# Side-chain changes in a minibinder against a bacterial PDZ domain

An arginine in a loop just beyond a helix marked one edge of the binding site on the target, a bacterial PDZ domain-containing protein. From there the site ran across the helix's hydrophobic face to the neighbouring strands. All structures and outcomes described here were computed, and none came from an assay.

Target sequence: MFVLLLCLFLQAPAAFGKEAFGGVGIDGVPRADGTIVVRQLVAGGPAHLAGIKAGDVITQVDGTPTQGSDFKFIVERRLRGRAGTPVLILVRRPGNPKTLSFNLVRRQLKIGGAGKKVNQKGE

Starting binder, 74 residues: EDLEFKPLTDEQRKYFRQKLEEIKKNGLSKSDFYDFFGKVAKENKGDFDLEDLHDVMYEFAEENGIDPKEFFFY

In silico complex, binder last:
Amino acid sequence: MFVLLLCLFLQAPAAFGKEAFGGVGIDGVPRADGTIVVRQLVAGGPAHLAGIKAGDVITQVDGTPTQGSDFKFIVERRLRGRAGTPVLILVRRPGNPKTLSFNLVRRQLKIGGAGKKVNQKGE
Amino acid sequence: EDLEFKPLTDEQRKYFRQKLEEIKKNGLSKSDFYDFFGKVAKENKGDFDLEDLHDVMYEFAEENGIDPKEFFFY
């Protein structure tokens, strides 16, 4: 009987030469109060796989409330960050009185070049 | 009265596109896009549906050779 000799891995990404910015794959629209409504998600992205849905209202990112905050700040300094790092997102889902909590890991989003057709519309 | 949204009028679309042209003259950075979007949203007193503004901004980026994925997915 043995032992598991090792383990885990590896989803190690193949290349480290471009640890570019990362995100969670949310296209969001700011409200007047500063909260952010999820409009759509990158299919297979971190937010999608974790169960965040269109219509969710983001109320906090990494401990910073969205209400009353500047939209540019929340996007650039809270939602985006180094790929592979964790981010905690709280949302309120219409019709649900409880705040939902999602622990995500930022992933590199494709930048440039890729063309323009990434809009999945599943609906 | 929860489903009441007001689509952008043609005049509003023209106005927002003019504002986006002003931003473009300064280099059309991501930061300027987010600043514009956030400020307009903060000032919107229910006058129009911010999803329509999002669409105008998305179209504007595509027309100017900007990959919307870089600007609109966080």
């Amino acid at each position: 009987m043995f032992v598991l000799l090792l383990c885990l891995f590896l989803q190690a990404p193949a290349a480290f030469g471009k640890e570019a910015f990362g995100g969670v794959g949310i296209d969001g629209v700011p409200r007047a109060d500063g909260t952010i409504v999820v409009r759509q998600l990158v299919a297979g992205g971190p937010a999608h796989l974790a169960g965040i849905k269109a219509g969710d209202v983001i109320t906090q990112v990494d401990g910073t409330p969205t209400q009353g905050s500047d939209f540019k700040f929340i996007v650039e300094r809270r939602l985006r960050g180094r790929a592979g790092t964790p981010v905690l997102i709280l949302v309120r889902r219409p019709g649900n009185p409880k705040t939902l909590s999602f622990n995500l890991v930022r992933r590199q989003l494709k930048i440039g070049g890729a063309g323009k057709k990434v809009n999945q519309k599943g609906e | 009265e929860d489903l009441e949204f007001k689509p952008l009028t043609d005049e509003q679309r023209k106005y927002f596109r003019q504002k986006l042209e002003e931003i473009k003259k300064n280099g059309l950075s991501k930061s300027d896009f987010y600043d514009f979007f956030g400020k307009v949203a903060k000032e919107n007193k229910g006058d129009f549906d911010l999803e329509d503004l999002h669409d105008v901004m998305y179209e504007f980026a595509e027309e100017n050779g900007i990959d919307p994925k870089e600007f609109f997915f966080y």

In the starting model, the binder's C-terminal Tyr74 formed backbone hydrogen bonds with target Val24, Gly25 and Ile26, next to binder Phe73. Binder helix 2 placed Tyr34 against the target helix, near that arginine, Arg80, and set Phe37 and Ala41 against target Pro30. Binder helix 3 faced target Asp27 and Arg39.

Each trial altered the best design so far, called the reference, and was compared with it. All changes were in the binder.

## Trial 1: Glu62Asp and Glu70Val

Glu62Asp with Glu70Val was predicted to be harmless, and the reference stayed. Position 62 had no steady target contact in either form. In helix 4, Val70 traded a backbone hydrogen bond to target Arg80 for packing on target Ile111, while binder Tyr58 gained a hydrogen bond to target Asp27.

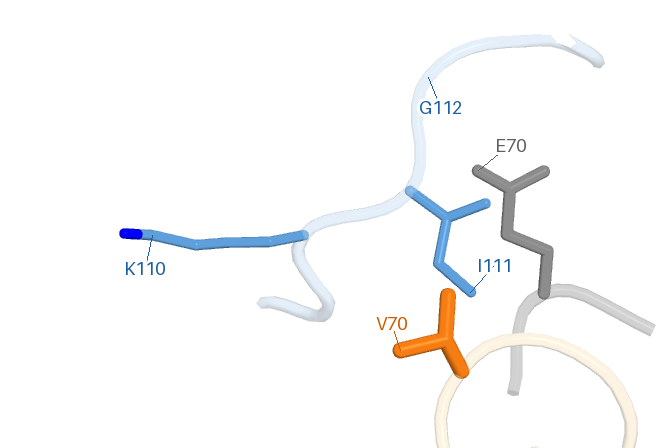
Glu70Val beside target Lys110 and Ile111, with the old side chain gray, the new one orange and target residues blue. Dashes in these pictures mark polar contacts in a single prediction; the text follows the consensus of the predictions, so the two can differ.

## Trial 2: Tyr34Phe

Tyr34Phe left the modelled interaction essentially unchanged and was not kept. The ring still lay against target Phe71, Lys72, Val75 and Glu76 but lost its hydrogen bond to Arg80, suggesting that the hydroxyl was dispensable.

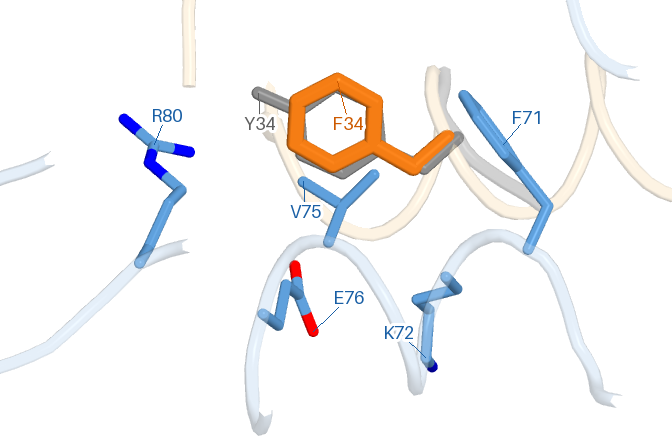
Tyr34Phe with target Phe71, Lys72, Val75, Glu76 and Arg80.

## Trial 3: Glu70Asp and Tyr74Val

Glu70Asp and Tyr74Val together made little predicted difference, so the reference stood. Binder positions 70 and 73 lost their backbone hydrogen bonds to target Arg80. Val74 no longer reached target Asp27, Gly28 or Phe71, but it touched Val75, Leu79 and Arg80 and kept its backbone pairing, which may have been enough to anchor the terminus.

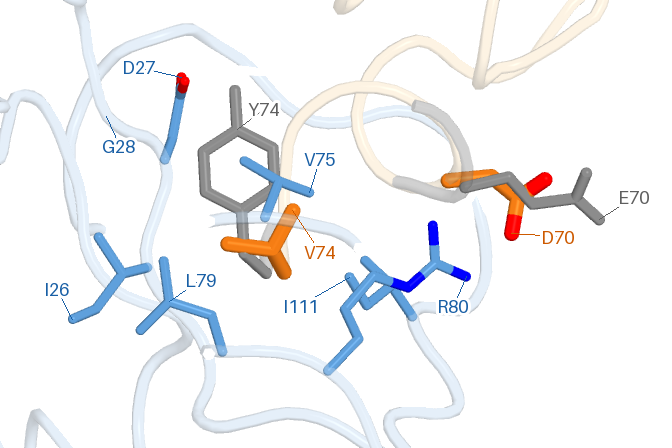
Tyr74Val and Glu70Asp with target Ile26, Val75, Leu79, Arg80 and Ile111.

## Trial 4: Glu51Phe

With Glu51Phe the modelled interaction got stronger, and this design became the reference. The helix 3 glutamate had formed a salt bridge with target Arg39. Phenylalanine stayed against Arg39 and also reached Val29 and Val37. Covering these hydrophobic strand residues probably outweighed the lost ion pair, especially as binder Asp55 already offered Arg39 a partner.

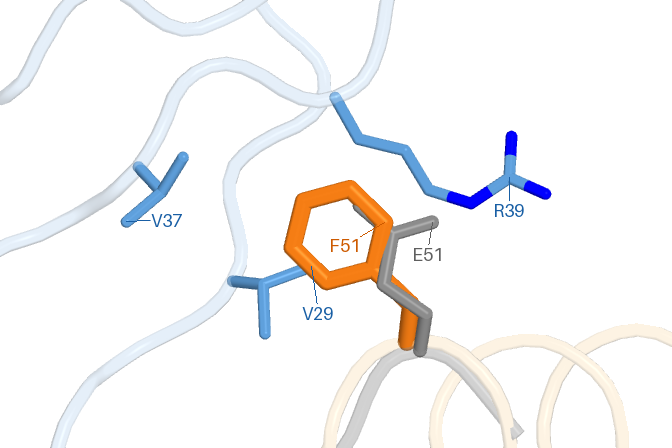
Glu51Phe with target Val29, Val37 and Arg39.

## Trial 5: Phe51Glu and Phe73Leu

The modelled interface deteriorated with Phe51Glu and Phe73Leu, and both were discarded. Glu51 recovered its salt bridge but left target Val29 and Val37, undoing the previous gain. Leu73 retained target Asp27 and Val42 while losing Gln40 and Leu41. The reversal probably explained at least part of the decline, leaving the leucine's share unknown.

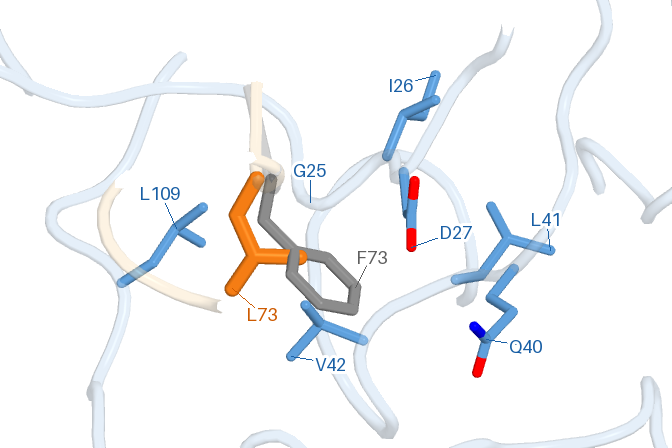
Phe73Leu with target Asp27, Gln40, Leu41 and Val42.

## Trial 6: Tyr34Arg and Tyr74Ile

Tyr34Arg plus Tyr74Ile was predicted to be neutral and was not adopted. Arg34 preserved the packing along the target helix and formed a salt bridge with Glu76, though it brought positive charge close to Arg80. Ile74 kept the backbone pairing and touched target Ile26, Val75 and Leu79, but not Asp27, Gly28 or Phe71. Gains and losses may have cancelled.

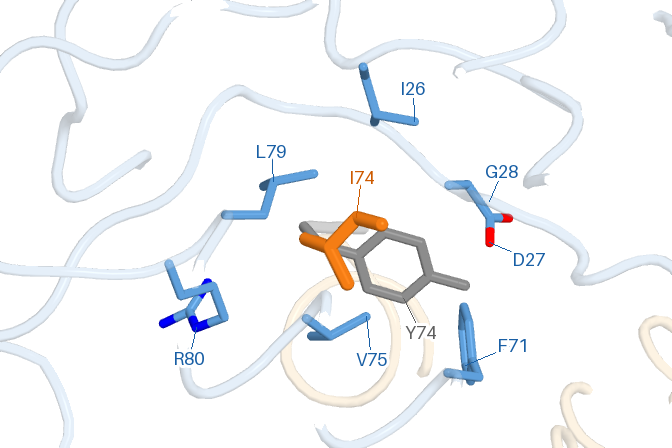
Tyr74Ile with target Ile26, Phe71, Val75 and Leu79.

## Trial 7: Tyr34Trp

Tyr34Trp neither strengthened nor weakened the modelled interaction appreciably, and tyrosine remained. The indole covered the same target helix residues and rested against Arg80 instead of hydrogen bonding to it. This surface appeared to accept aromatic rings of different sizes.

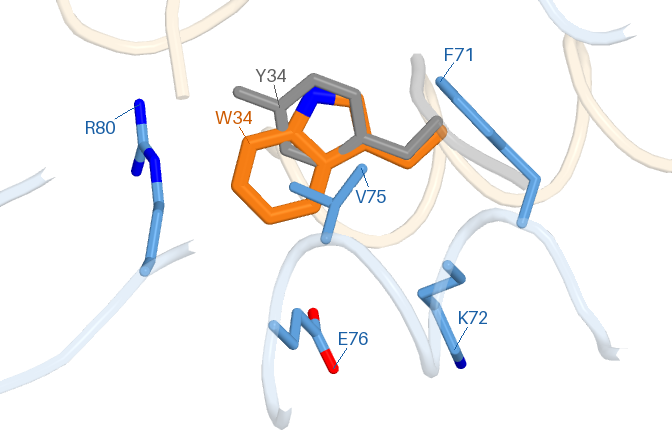
Tyr34Trp with target Phe71, Lys72, Val75, Glu76 and Arg80.

## Trial 8: Ala41Trp

Ala41Trp was predicted to be very harmful and was rejected. The alanine in helix 2 had sat against target Pro30, whereas the variant could not be placed reliably on the target. The large ring probably lacked room there.

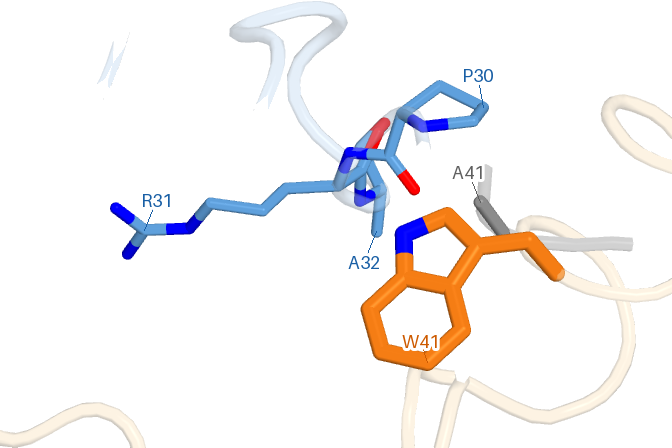
Ala41Trp with target Pro30, Arg31 and Ala32.

## Trial 9: Ala41Lys

Ala41Lys made the modelled interaction much weaker and was dropped. Again, no dependable binding arrangement emerged. That both a flexible, charged side chain and a rigid aromatic one fared so poorly suggested a size limit opposite target Pro30.

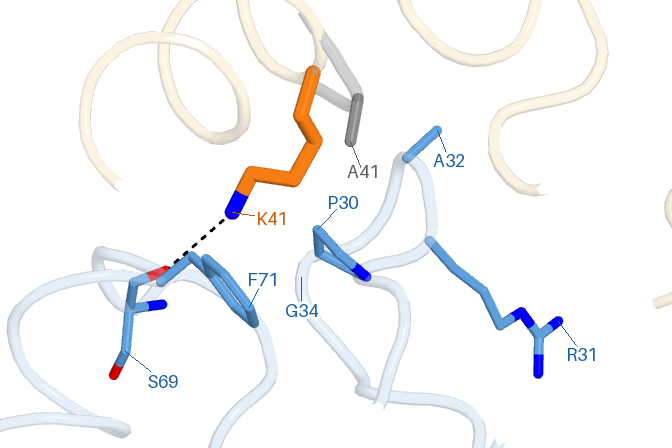
Ala41Lys with target Pro30, Arg31, Ala32 and Phe71.

## Trial 10: Asp67Ser and Tyr74Leu

Asp67Ser with Tyr74Leu weakened the modelled interaction, so neither was retained. Ser67 lost a marginal loop contact with target Ile111, and binder Glu70 lost its backbone hydrogen bond to target Arg80. Leu74 kept the backbone pairing and hydrophobic contacts but left target Asp27 and Gly28. Similar losses had been tolerated with valine and isoleucine, so the contacts did not explain the decline.

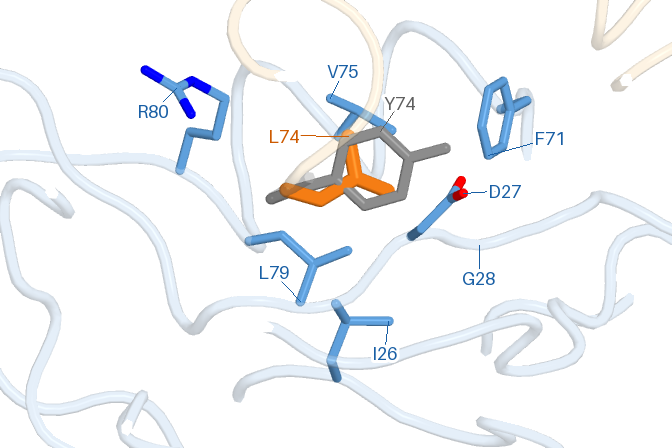
Tyr74Leu with target Ile26, Asp27, Gly28, Phe71, Val75 and Leu79.

## Trial 11: Asp67Tyr and Phe72Ser

Under Asp67Tyr and Phe72Ser the modelled interface deteriorated sharply, and the pair was set aside. Tyr67 found no steady target contact. Phe72, in helix 4, had only grazed target Ile26, Asp27 and Gly28, and serine still brushed Ile26 and Asp27. Such small differences hardly explained the result. The ring may have supported the binder's own fold, although the two changes were not separated.

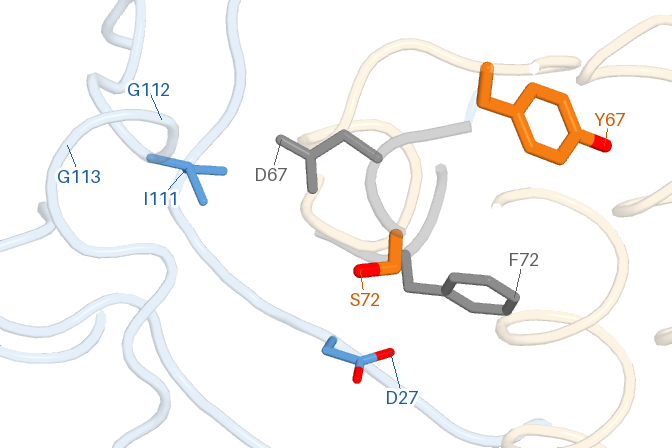
Phe72Ser and Asp67Tyr with target Asp27, Ile111 and Gly112.

## Trial 12: Asp2Asn and Gly38Tyr

Asp2Asn combined with Gly38Tyr was predicted to be severely harmful and was not kept. The position of the bound variant was uncertain. Asp2 had made no steady target contact, while Gly38 in helix 2 had lightly touched target Pro30 and Phe71. Crowding by tyrosine was the likelier cause, but it was not tested alone.

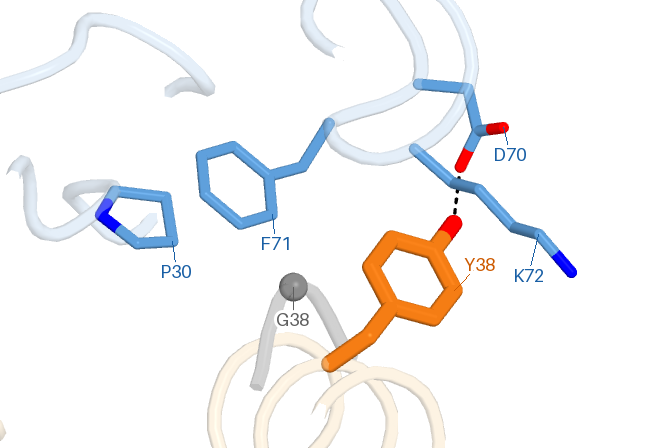
Gly38Tyr with target Pro30, Asp70, Phe71 and Lys72.

## Trial 13: Leu3Gln and Tyr34Gln

The modelled interaction became far weaker with Leu3Gln and Tyr34Gln, and the reference held. Gln34 retained target Phe71, Lys72 and Val75 but lost Arg80 and also Glu76, which phenylalanine, tryptophan and arginine had all reached. Binder Tyr74 lost contact with target Asp27 and Gly28. Poorer coverage of the helix may have mattered, as may a folding effect of Gln3, which made no steady target contact.

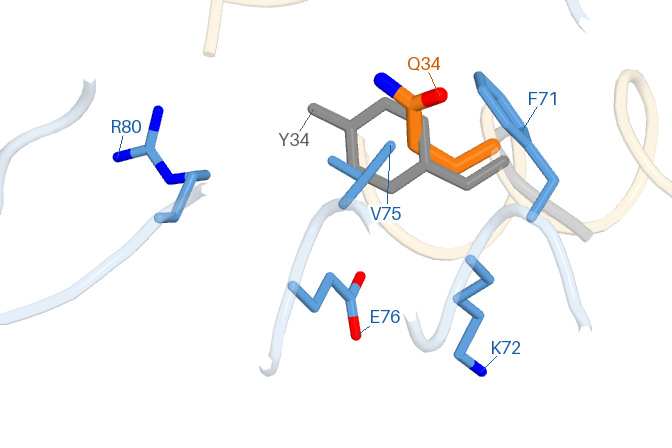
Tyr34Gln with target Phe71, Lys72, Val75, Glu76 and Arg80.

## Trial 14: Phe5Glu and Lys69Leu

Phe5Glu and Lys69Leu were jointly predicted to be helpful, giving a new reference. Position 5 remained off the interface. Position 69, in helix 4, shifted from target Ile111 to Lys110, and binder Phe73 gained packing on target Ile26. Replacing a positive charge with a hydrophobic group near Lys110 plausibly helped, though neither change could be credited alone.

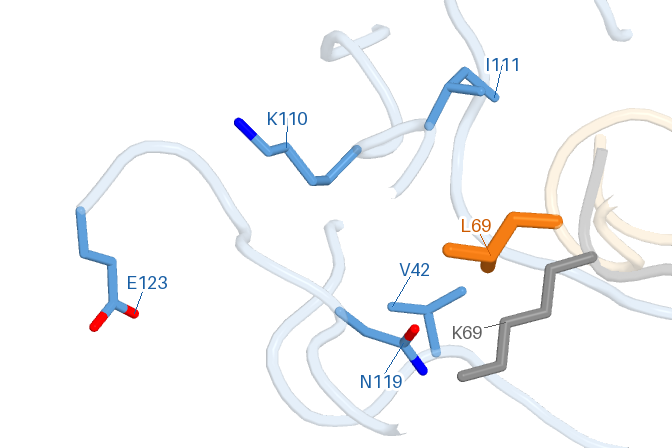
Lys69Leu with target Val42, Lys110 and Ile111.

## Trial 15: Phe72His and Tyr74Phe

Phe72His with Tyr74Phe gave a weaker modelled interaction and was rejected. His72 kept the same faint target contacts. Phe74 gained packing on target Ile26 and Arg80 but lost Asp27 and the backbone hydrogen bond to Val24. Either the looser terminal pairing or a more polar residue at position 72 could have been responsible.

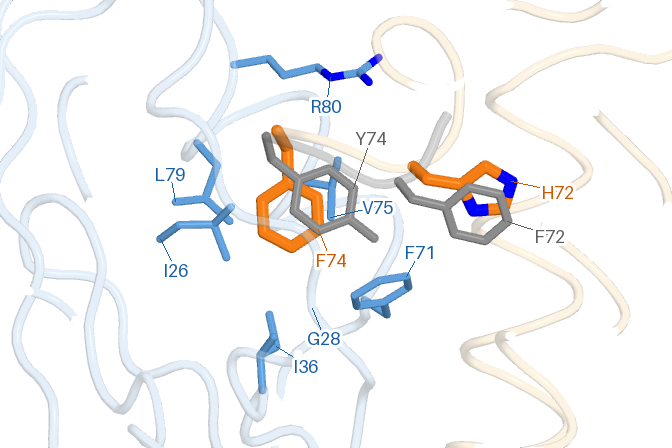
Tyr74Phe and Phe72His with target Ile26, Gly28, Phe71, Val75, Leu79 and Arg80.

## Trial 16: Leu3Phe

Leu3Phe was predicted to be harmless but brought no clear gain, so leucine stayed. Neither side chain in this N-terminal loop engaged the target steadily.

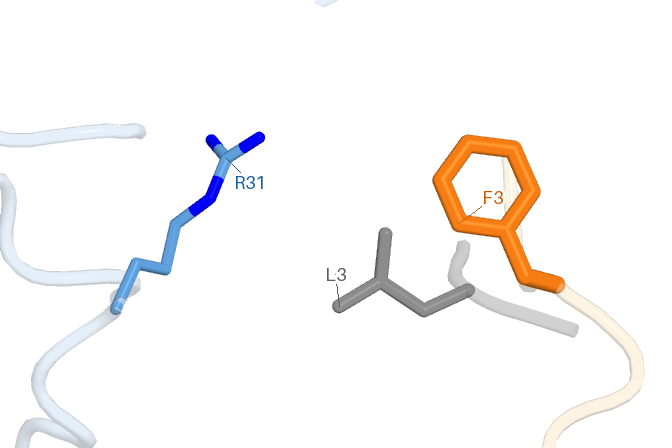
Leu3Phe with target Arg31.

## Trial 17: Leu50Glu and Pro68Leu

The modelled interface improved with Leu50Glu and Pro68Leu, and both entered the reference. Leu50 in helix 3 had only skimmed target Val29, Pro30 and Arg31. Glutamate lay against Arg31, formed a salt bridge with it and hydrogen bonded to the Ala32 backbone. These contacts offered the likeliest explanation, although Leu68, which had no steady target contact, might have helped by stabilizing helix 4.

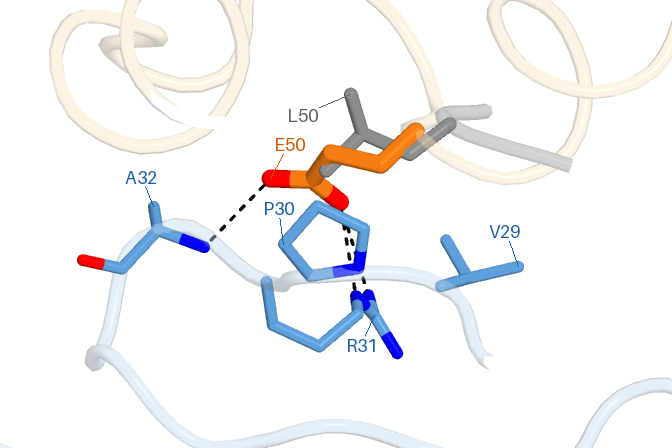
Leu50Glu with target Val29, Pro30, Arg31 and Ala32.

## Trial 18: Phe72Asp

Phe72Asp caused a large deterioration of the modelled interface and was discarded. The phenylalanine's target contacts had been slight, yet the variant had no reliable bound position. Aspartate may have disrupted the binder's own packing or been repelled by target Asp27. A need for a hydrophobic residue here would also fit the serine and histidine trials.

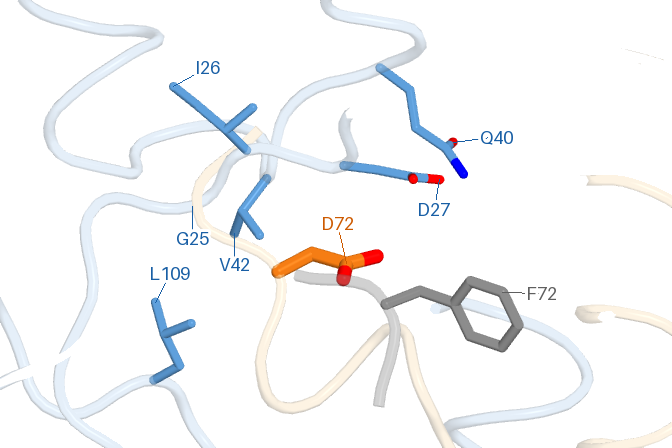
Phe72Asp laid onto the earlier design's pose, with target Gly25, Ile26, Asp27 and Val42.

## Trial 19: Glu50Arg and Tyr74His

Glu50Arg and Tyr74His were predicted to be harmful together and were not adopted. Arg50 touched target Val29 but lost the bonds to Arg31 and Ala32, consistent with a preference for an acid there. His74 kept the backbone pairing and gained a hydrogen bond to target Arg80, while losing Asp27, Gly28 and Phe71. Either change could have contributed.

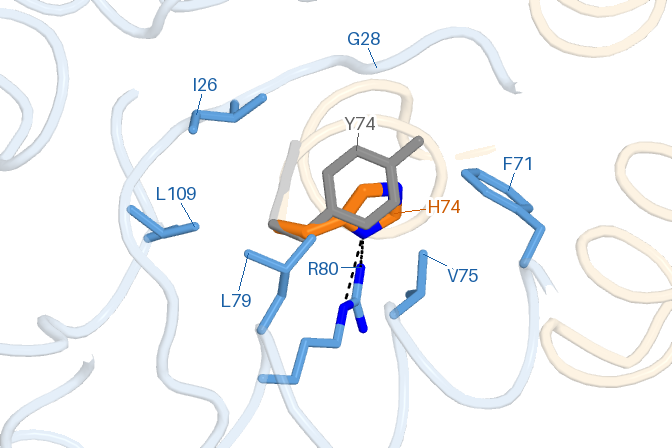
Tyr74His with target Gly28, Phe71, Val75, Leu79 and Arg80.

## Final design

The best design came from trial 17 and carried Phe5Glu, Leu50Glu, Glu51Phe, Pro68Leu and Lys69Leu. Its modelled interaction was much stronger than the starting design's, and its interface was predicted with confidence.

Final sequence: EDLEEKPLTDEQRKYFRQKLEEIKKNGLSKSDFYDFFGKVAKENKGDFDEFDLHDVMYEFAEENGIDLLEFFFY

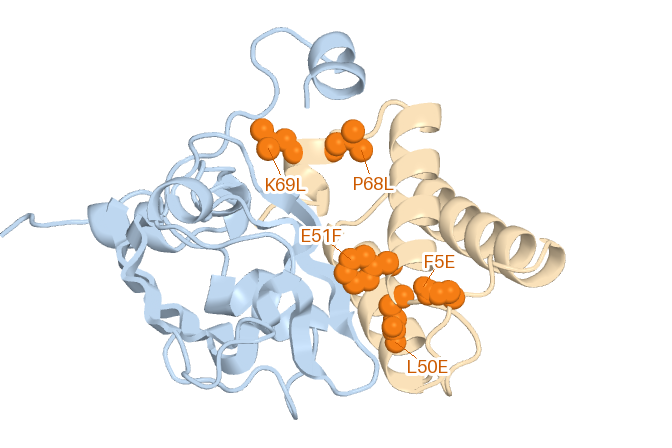
The whole final complex, with the target pale blue, the binder pale orange and side chains that differ from the start as orange spheres.

## What the predictions favored

The predictions favored a binder whose terminal residue paired its backbone with target Val24, Gly25 and Ile26. Tyr74 also filled the space by target Phe71, Val75 and Leu79. Valine and isoleucine were tolerated there alongside other changes, whereas pairs containing leucine, phenylalanine or histidine fared worse. Binder Phe73 covered the adjacent strands.

On helix 3, the models preferred phenylalanine at position 51 over target Val29 and Val37 and, less certainly, glutamate at position 50 facing target Arg31. Binder His54 and Asp55 supplied polar partners for target Asp27 and Arg39. On helix 2, position 34 suited an aromatic or long side chain spanning the target helix to Glu76, while Phe37 covered target Val29, Pro30 and Phe71. Leucine at binder position 69, beside target Leu109 and Lys110, belonged to a favorable pair.

The predictions argued most strongly against large side chains at binder position 41, and probably 38, opposite target Pro30, and against polar or charged replacements for binder Phe72, despite its slight contact with the target.